# Reshaping a nanobody against a DUF6894 protein

The nanobody studied here covers a mixed surface on a bacterial DUF6894 domain-containing protein: one side of a helix, the neighbouring strands and a connecting loop. Oily side chains lie between acidic ones across this patch. All structures and binding effects below come from computation, not measurement.

Target sequence: MPIFFIHSRRGGEIVRDVEGQELPGLEAAQAAATATVRELLADEIKHAKGPTLEAMIIADENGKELMTVRAKDILPEPLK

Starting nanobody: QVQLQESGGGLVQAGDSLRLSCAASGRRAGNHSMGWFRQAPGKEREFVAGIMWYGGSTHYADFVKGRFTISRDNVKNTVYLQMNSLKPEDTAVYYCAAAKFFVPSEFERFVQYWGQGTQVTVSS

The predicted pose of the binder on its target:
């Protein structure tokens, strides 16, 4: 299985994944990142704890950024 | 690098309670979703419970049925599994797990770090 590195941008800083992990492919990584960002946004609205997650960045072993899942591109249901 | 160390396992009788702990150490230890898995002899490892970054969102396997509660202390970077009403079928090695994603239905697929495991034995 290919190895992906999952970095996150929080509070304007990038927290780098230095070890990576084997994943079935980019599509699986993207779906997991999207689900995670969506869940974290909902949780942060309720609790407002810690630095805000701005993006998850999926990179390969050579450091090439393959996909960026940005929080602002995830449209949550409007709060009433 | 994140390192996970479980503790709190032991031998108990059916109906007893135990509290497992998982201390997470290393740089960026607070930037992972955490979970508990278990593996009984001759069986596949199975998900027990998971908790989101910084707490809040949790998810439990159906067999838990309200008997177990996952929680975390963000100051200590420690995750707990409170196990109540233990049954002999809960006998297993319990593993702590850390992942960059929170996808409860596929949590194991995305685990980045595993602990060494702690034995829980429930006698009838």
């Amino acid at each position: 299985m290919p190895i992906f590195f999952i970095h996150s941008r929080r509070g304007g800083e990038i927290v780098r994944d230095v070890e990576g992990q084997e994943l079935p492919g980019l599509e699986a990584a993207q779906a997991a990142a999207t689900a995670t960002v969506r869940e974290l946004l909902a949780d942060e609205i309720k609790h407002a704890k810690g630095p805000t997650l701005e993006a998850m960045i999926i990179a390969d072993e050579n450091g090439k950024e393959l996909m960026t899942v940005r929080a602002k591109d995830i449209l949550p249901e409007p709060l009433k | 690098q994140v390192q996970l160390q479980e503790s709190g396992g032991g031998l108990v009788q059916a109906g007893d309670s135990l509290r497992l702990s998982c201390a997470a150490s290393g740089r960026r230890a607070g930037n992972h979703s955490m979970g508990w898995f278990r593996q009984a002899p001759g069986k596949e490892r199975e998900f027990v419970a998971g908790i989101m970054w910084y707490g809040g969102s949790t998810h439990y396997a159906d067999f838990v049925k309200g008997r177990f509660t996952i929680s975390r202390d963000n100051v200590k970077n420690t995750v707990y599994l409170q196990m109540n009403s233990l049954k002999p079928e809960d006998t297993a090695v319990y593993y702590c797990a850390a992942a960059k994603f929170f996808v409860p239905s596929e949590f194991e697929r995305f685990v980045q770090y595993w602990g060494q495991g702690t034995q829980v034995t429930v006698s009838s």

Residues are numbered sequentially along each chain, without an antibody numbering scheme. The nanobody's CDR3 loop meets the target's Ile6, the stretch from Asp17 to Leu23, and the helix around Ala32. CDR2 lies farther along that helix, near Glu39 and Asp43, while CDR1 touches Val15 on a strand.

Each variant adds mutations to the current lead, the best design so far, which at first is the starting nanobody.

## Ser57Arg and Phe101Ser

Is any binding benefit predicted from Ser57Arg with Phe101Ser? None; the pair is a large liability, and no reliable binding pose emerges. In the lead, CDR2's Ser57 hydrogen-bonds to the target's Glu39 and Asp43, while CDR3's Phe101 nestles among the target's Ile6, Ala32, Ala33 and Met56. A small, polar serine probably cannot fill that oily pocket, though either mutation could be responsible.

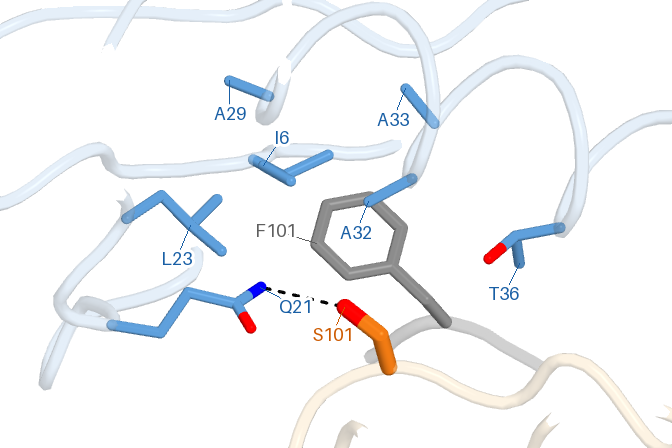
Phe101Ser near the target's Ile6, Ala32 and Ala33, with the old side chain gray, the new one orange and target residues blue. Dashes in these pictures mark polar contacts in a single prediction; the discussion ignores those that don't recur across predictions.

## Lys100Arg

Is it correct to say that the Lys100Arg variant outperforms the current lead in predicted binding? No, it falls far short and cannot be placed on the target with confidence. CDR3's Lys100 rests against the target's Ile6 and Asp17. Arginine keeps the positive charge, so those contacts do not explain the drop. The starting nanobody remains the lead.

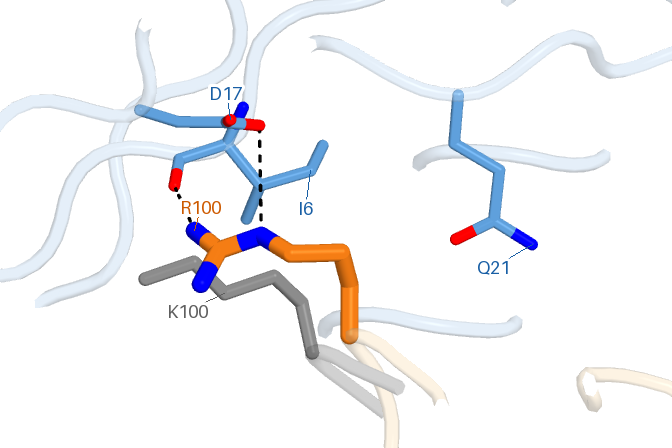
Lys100Arg beside the target's Ile6, Asp17 and Gln21.

## Gly56His

Does the Gly56His variant show enhanced predicted affinity over the current lead? Yes, and it becomes the new lead. Gly56 in CDR2 only grazes the target's Asp43. Histidine hydrogen-bonds to that aspartate and leans against the target's His47. Its polar ring probably helps by extending the interface along the helix, where glycine has no side chain to offer.

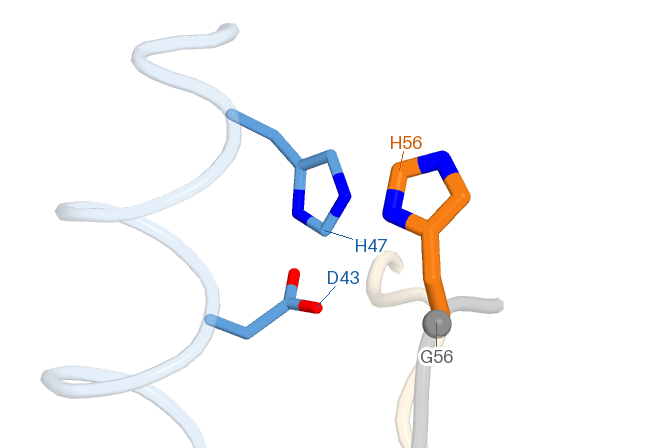
Gly56His with the target's Asp43 and His47.

## Val103Ala and Gln112Thr

Does modelled binding gain anything from Val103Ala with Gln112Thr? No, it worsens. Both mutations shorten CDR3 side chains. Val103 sits against the target's Ala32, whereas alanine merely brushes Ala35 and Thr36. Gln112 hydrogen-bonds to the target's Asp17 and the backbone of Gly20, whereas threonine just skims Gln21. Lost reach is a plausible cause at either position, and new contacts by the nanobody's Asn31 and Trp53 apparently do not compensate.

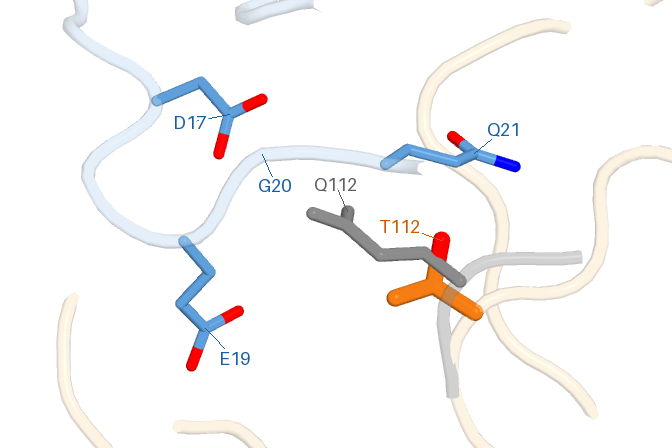
Gln112Thr beside the target's Asp17, Glu19, Gly20 and Gln21.

## Phe102Ile and Tyr113Leu

Would it be fair to expect the Phe102Ile and Tyr113Leu variant to outperform the current lead? No, it is predicted to do much worse, with no dependable pose. In the lead's CDR3, Phe102 lies against the target's Glu39 and makes a backbone hydrogen bond to Thr36, while Tyr113 hydrogen-bonds to the target's Glu19. Two aromatic rings go at once, so this variant cannot show which matters.

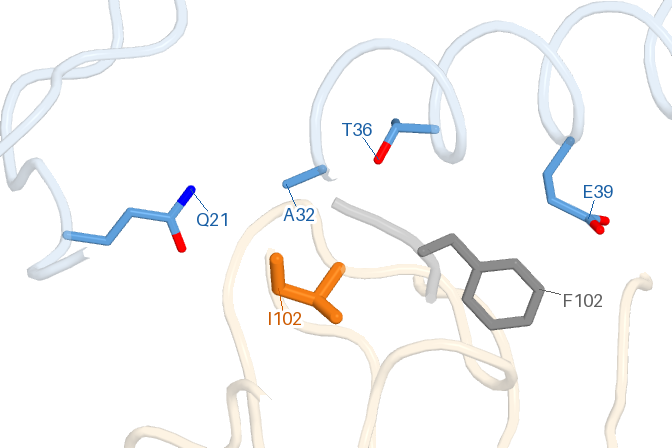
Phe102Ile near the target's Thr36 and Glu39.

## Lys100Arg with His56 in place

Does Lys100Arg enhance predicted affinity when added to the current lead? Yes, and it is carried forward. Arg100 keeps lysine's contacts with the target's Ile6 and Asp17 and adds a salt bridge to Asp17, whose carboxylate suits arginine's flat, charged tip. The nanobody's Trp53 also reaches the target's Ser8.

Only His56 distinguishes this variant from the earlier Lys100Arg one. Perhaps it steadies the pose enough for the salt bridge to count, but the contacts leave the reversal unexplained.

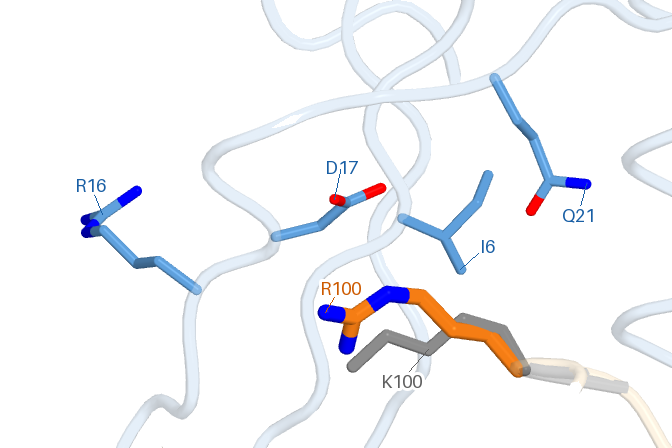
Lys100Arg with the target's Ile6, Arg16, Asp17 and Gln21.

## Gly55Phe

Is there a computed binding benefit from Gly55Phe? None; it is a heavy liability and leaves the pose uncertain. Gly55 in CDR2 lightly touches the target's Asp43, just as Gly56 once did. Here a bulky ring may crowd the helix, or the loop may need a backbone shape that glycine adopts most easily.

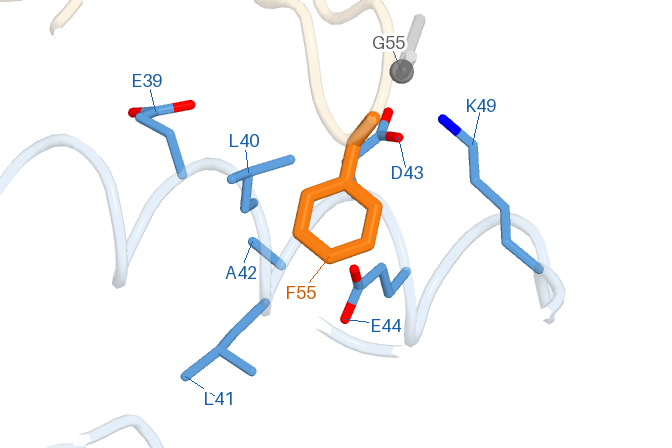
Gly55Phe, laid onto the earlier design's pose, near the target's Glu39, Leu40 and Asp43.

## Arg100Ser

Can the Arg100Ser variant be said to beat the current lead in modelled binding? No, it trails badly. Serine hydrogen-bonds to the target's Gln21 but gives up the Ile6 contact and the Asp17 salt bridge. CDR1's Arg28 takes over that bridge, yet the nanobody's Phe101 loses the target's Leu23, and its Phe110 loses a backbone hydrogen bond to Gln21. A long side chain at position 100 seems to help seat CDR3 as well as supply charge.

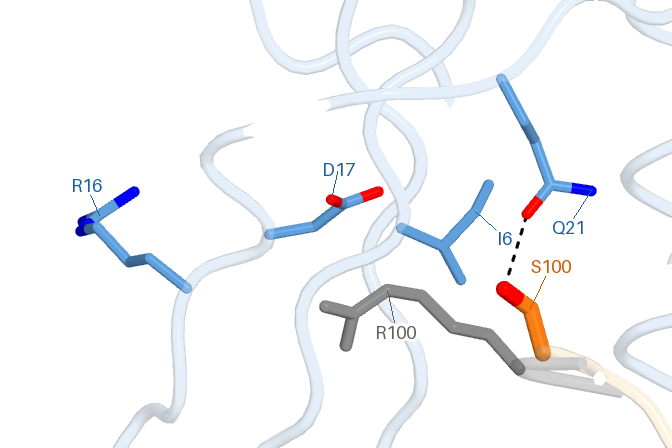
Arg100Ser beside the target's Ile6, Asp17 and Gln21.

## Arg109Tyr

Does the Arg109Tyr variant have higher predicted affinity than the current lead? No, it is greatly diminished. Arg109 in CDR3 only skirts the target's Pro24 and Ala28. Tyrosine settles against Pro24, while the nanobody's Gln112 loses its contact with the target's Gln21. That small exchange hardly explains so large a drop.

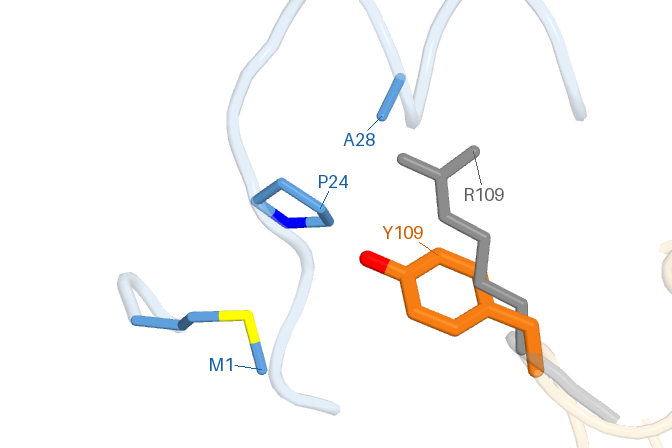
Arg109Tyr near the target's Met1, Pro24 and Ala28.

## Gly55Thr and Phe101Leu

Do Gly55Thr and Phe101Leu bring any predicted binding benefit? None; they are a serious liability, and no convincing complex forms in the model. Threonine adds a branched side chain to CDR2 near the target's Asp43. Leucine stays oily but may underfill the target pocket that Phe101 occupies, lined by Ile6, Leu23, Ala32, Ala33 and Met56. Either could account for the loss.

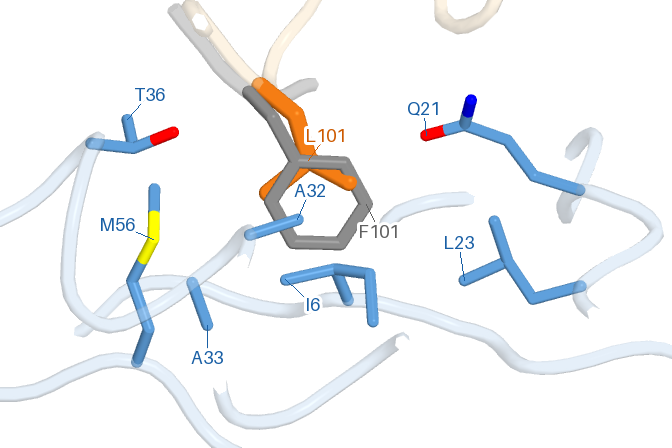
Phe101Leu among the target's Ile6, Leu23, Ala32, Ala33 and Met56.

## Phe101Tyr and Phe110Tyr

Is it true that the Phe101Tyr and Phe110Tyr variant outperforms the current lead in computed binding? No, it underperforms by a wide margin, and the pose shifts. Each CDR3 ring gains a hydroxyl. Tyr110 keeps its contacts with the target's Gln21, Leu23 and Ala32 and adds a hydrogen bond to the backbone of Ala28. Tyr101 hydrogen-bonds to the target's Asp17 but leaves Leu23, Ala33 and Met56. The new polar bonds may be poor payment for that lost packing, though neither mutation is tested alone.

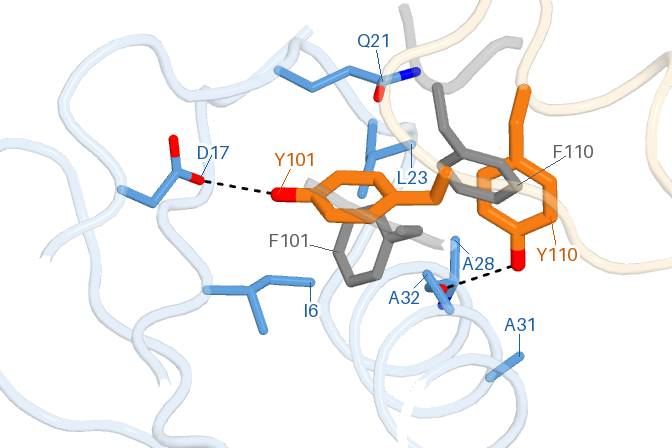
Phe101Tyr and Phe110Tyr with the target's Ile6, Asp17, Leu23, Ala28 and Ala32.

## Phe101Gly

Does the Phe101Gly variant show stronger modelled affinity than the current lead? No, it is far weaker, with no trustworthy pose. This single mutation removes the ring from the target's pocket around Ile6, Leu23 and Met56, and it makes CDR3 more flexible. The result supports the view that Phe101 is an anchor.

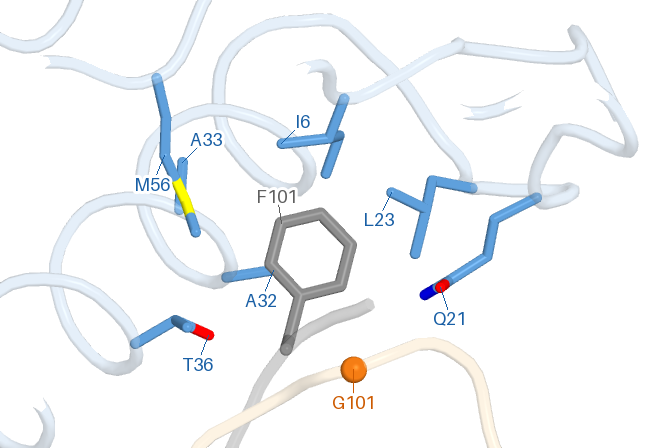
Phe101Gly among the target's Ile6, Leu23, Ala32, Ala33 and Met56.

## Phe102Asn

Should any binding benefit be expected from Phe102Asn? None; it is a major predicted liability, and the nanobody's placement becomes unreliable. Asparagine could in principle keep the backbone hydrogen bond to the target's Thr36. What it lacks is a broad ring to lay against the target's Glu39, which suggests that the ring matters.

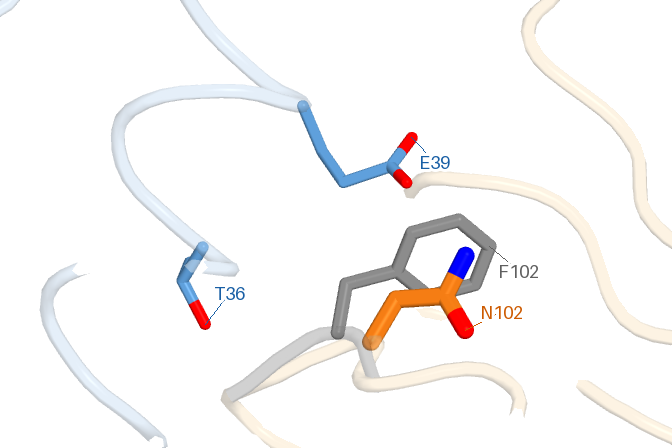
Phe102Asn beside the target's Thr36 and Glu39.

## Ser57Gly and Val111Leu

Is it accurate to say that the Ser57Gly and Val111Leu variant surpasses the current lead in predicted binding? No, it falls well below. In CDR2, glycine gives up serine's hydrogen bond to the target's Glu39, and a backbone bond to Asp43 passes from the nanobody's His56 to Gly57. In CDR3, Leu111 only brushes the target's Gln21, as valine does. The contacts point toward a loosened CDR2, but leucine's share is unknown.

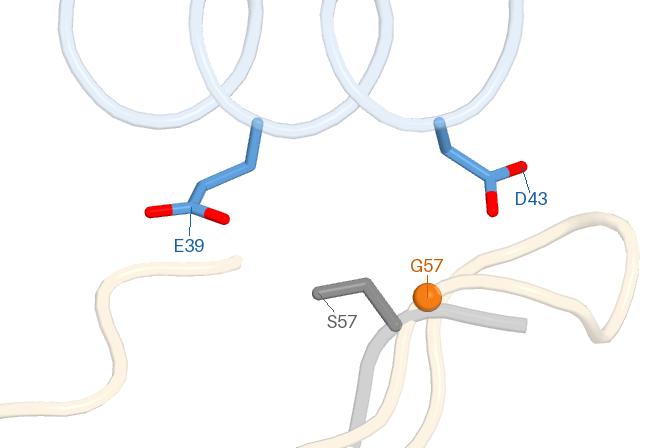
Ser57Gly with the target's Glu39 and Asp43.

## Tyr54Arg

Does the Tyr54Arg variant improve on the current lead's computed affinity? No, it drops sharply, and no clear pose is found. Tyr54 in CDR2 rests against the target's Arg10, a natural partner for an aromatic ring. Arginine removes the ring and brings like charges together, which probably disfavors this contact.

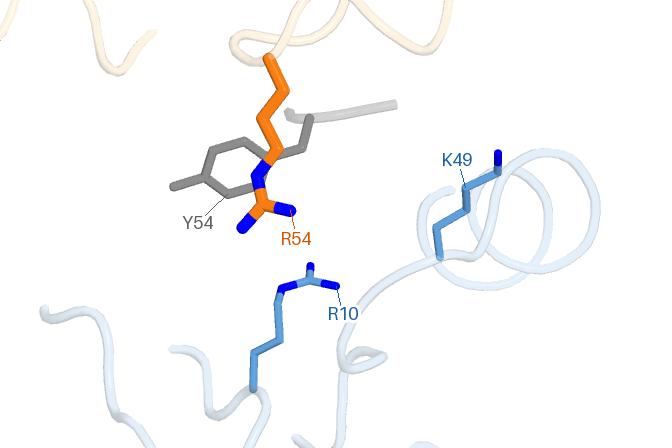
Tyr54Arg near the target's Arg10 and Lys49.

## Phe102Gln

Does predicted binding benefit from Phe102Gln? No, it suffers greatly, and the pose is again in doubt. Glutamine reaches farther than asparagine, but it too is polar and has no ring. Length alone seems unable to replace phenylalanine's flat surface beside the target's Thr36 and Glu39.

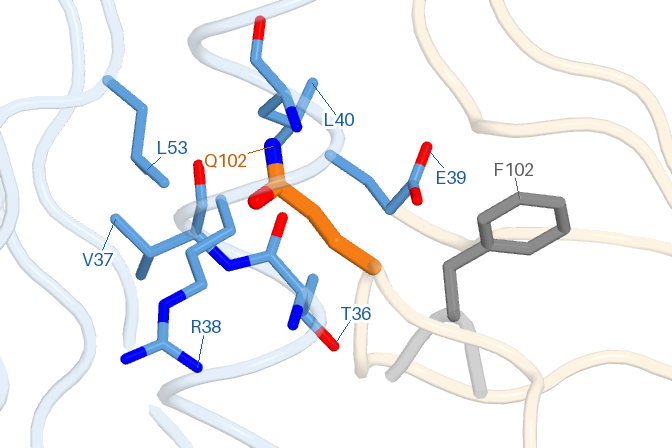
Phe102Gln, laid onto the earlier design's pose, near the target's Thr36, Glu39 and Leu40.

## Phe101Tyr and Arg109Gly

Is it correct to expect the Phe101Tyr and Arg109Gly variant to outperform the current lead? No, its predicted binding is much poorer, and the nanobody shifts on the target. Gly109 makes no lasting contact. Tyr101 hydrogen-bonds to the backbone of the target's Ile6 and, through its own backbone, to Gln21, but loses Leu23, Ala32, Ala33 and Met56. Both Tyr101 variants leave much of the pocket, hinting that a hydroxyl fits poorly there, although each carries a second mutation.

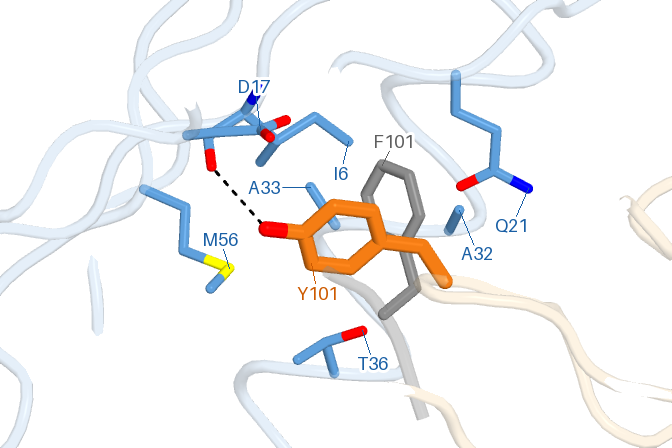
Phe101Tyr with the target's Ile6, Gln21, Ala32, Thr36 and Met56.

## Arg28Ile and Phe102Trp

Does the Arg28Ile and Phe102Trp variant show enhanced predicted affinity over the current lead? Yes, and both mutations are carried forward. In CDR1, Ile28 lets go of the target's Val15. In CDR3, Trp102 keeps the backbone hydrogen bond to the target's Thr36 and the contact with Glu39, although the nanobody's Ser57 loses its bond to Glu39. A larger ring may cover the helix better, but the contacts show no obvious gain, and neither mutation can take sole credit.

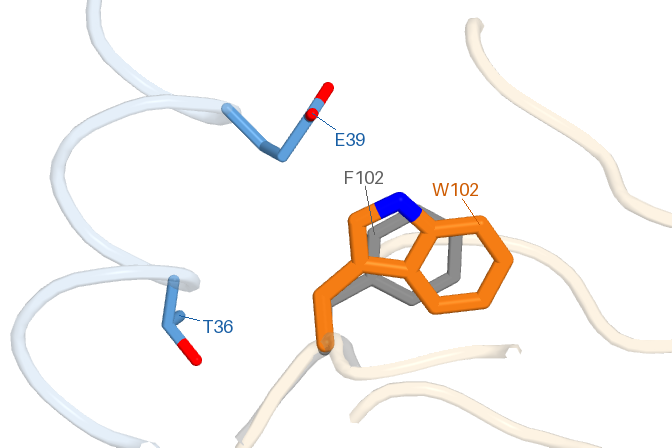
Phe102Trp beside the target's Thr36 and Glu39.

## Tyr113Thr

Is there any modelled binding benefit from Tyr113Thr? Yes, and this variant becomes the lead. At the end of CDR3, threonine gives up tyrosine's hydrogen bond to the target's Glu19 and scarcely touches that residue. The gains appear in CDR1, where Arg27 and Ala29 meet the target's Val15 and Asn31 hydrogen-bonds to Ser8. Meanwhile, the nanobody's Gly30 loses a backbone bond to the target's Arg10, and its Trp53 leaves the target's Thr36 and Leu40. The smaller side chain may let the nanobody settle toward the strands.

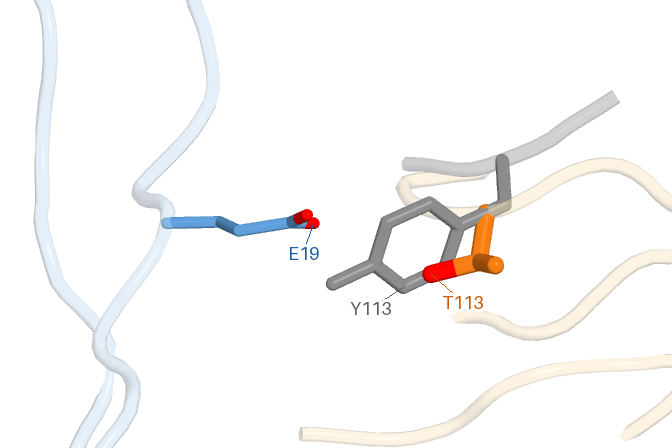
Tyr113Thr next to the target's Glu19.

## The overall best design

The best design carries Arg28Ile, Gly56His, Lys100Arg, Phe102Trp and Tyr113Thr. It is predicted to bind far better than the starting nanobody, and its interface is modelled with confidence. In that model, the nanobody's Ser57 again hydrogen-bonds to the target's Glu39, and its Arg27 forms a salt bridge with the target's Glu13.

Final nanobody: QVQLQESGGGLVQAGDSLRLSCAASGRIAGNHSMGWFRQAPGKEREFVAGIMWYGHSTHYADFVKGRFTISRDNVKNTVYLQMNSLKPEDTAVYYCAAARFWVPSEFERFVQTWGQGTQVTVSS

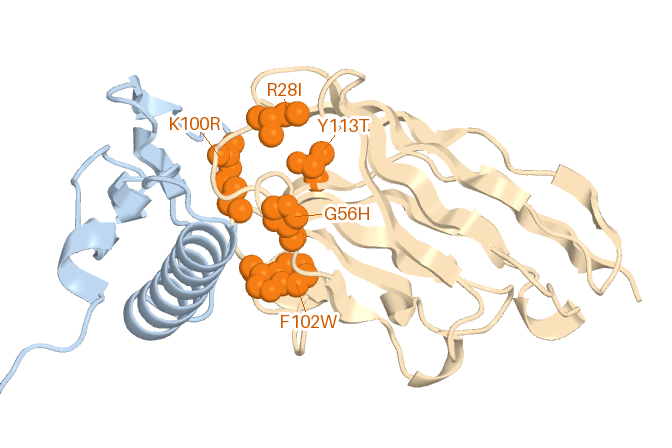
The whole final complex, with the target pale blue, the nanobody pale orange and the side chains that differ from the start as orange spheres.

## What this target wants from a binder

The predictions favor an aromatic core in CDR3. Phenylalanine at 101 fills the target's pocket of Ile6, Leu23, Ala32, Ala33 and Met56, with the nanobody's Val103 and Phe110 alongside. Position 102 suits a broad ring, phenylalanine or tryptophan, against the target's Thr36 and Glu39.

Around that core, they favor polar partners for the target's acidic residues: histidine at 56 for Asp43, serine at 57 for Glu39, and glutamine at 112 and arginine at 100 for Asp17. That arginine helps only in the design that already has His56. Tyrosine at 54 suits the target's Arg10, and threonine is preferred to tyrosine at 113 despite making less contact.

The predictions disfavor small or polar residues at 101, polar amides at 102, serine at 100 and arginine at 54. They also favor keeping Gly55 and Arg109, since every variant that replaces either fares much worse, however slight their contacts look. Above all, they discourage trading the core's packing for extra hydrogen bonds.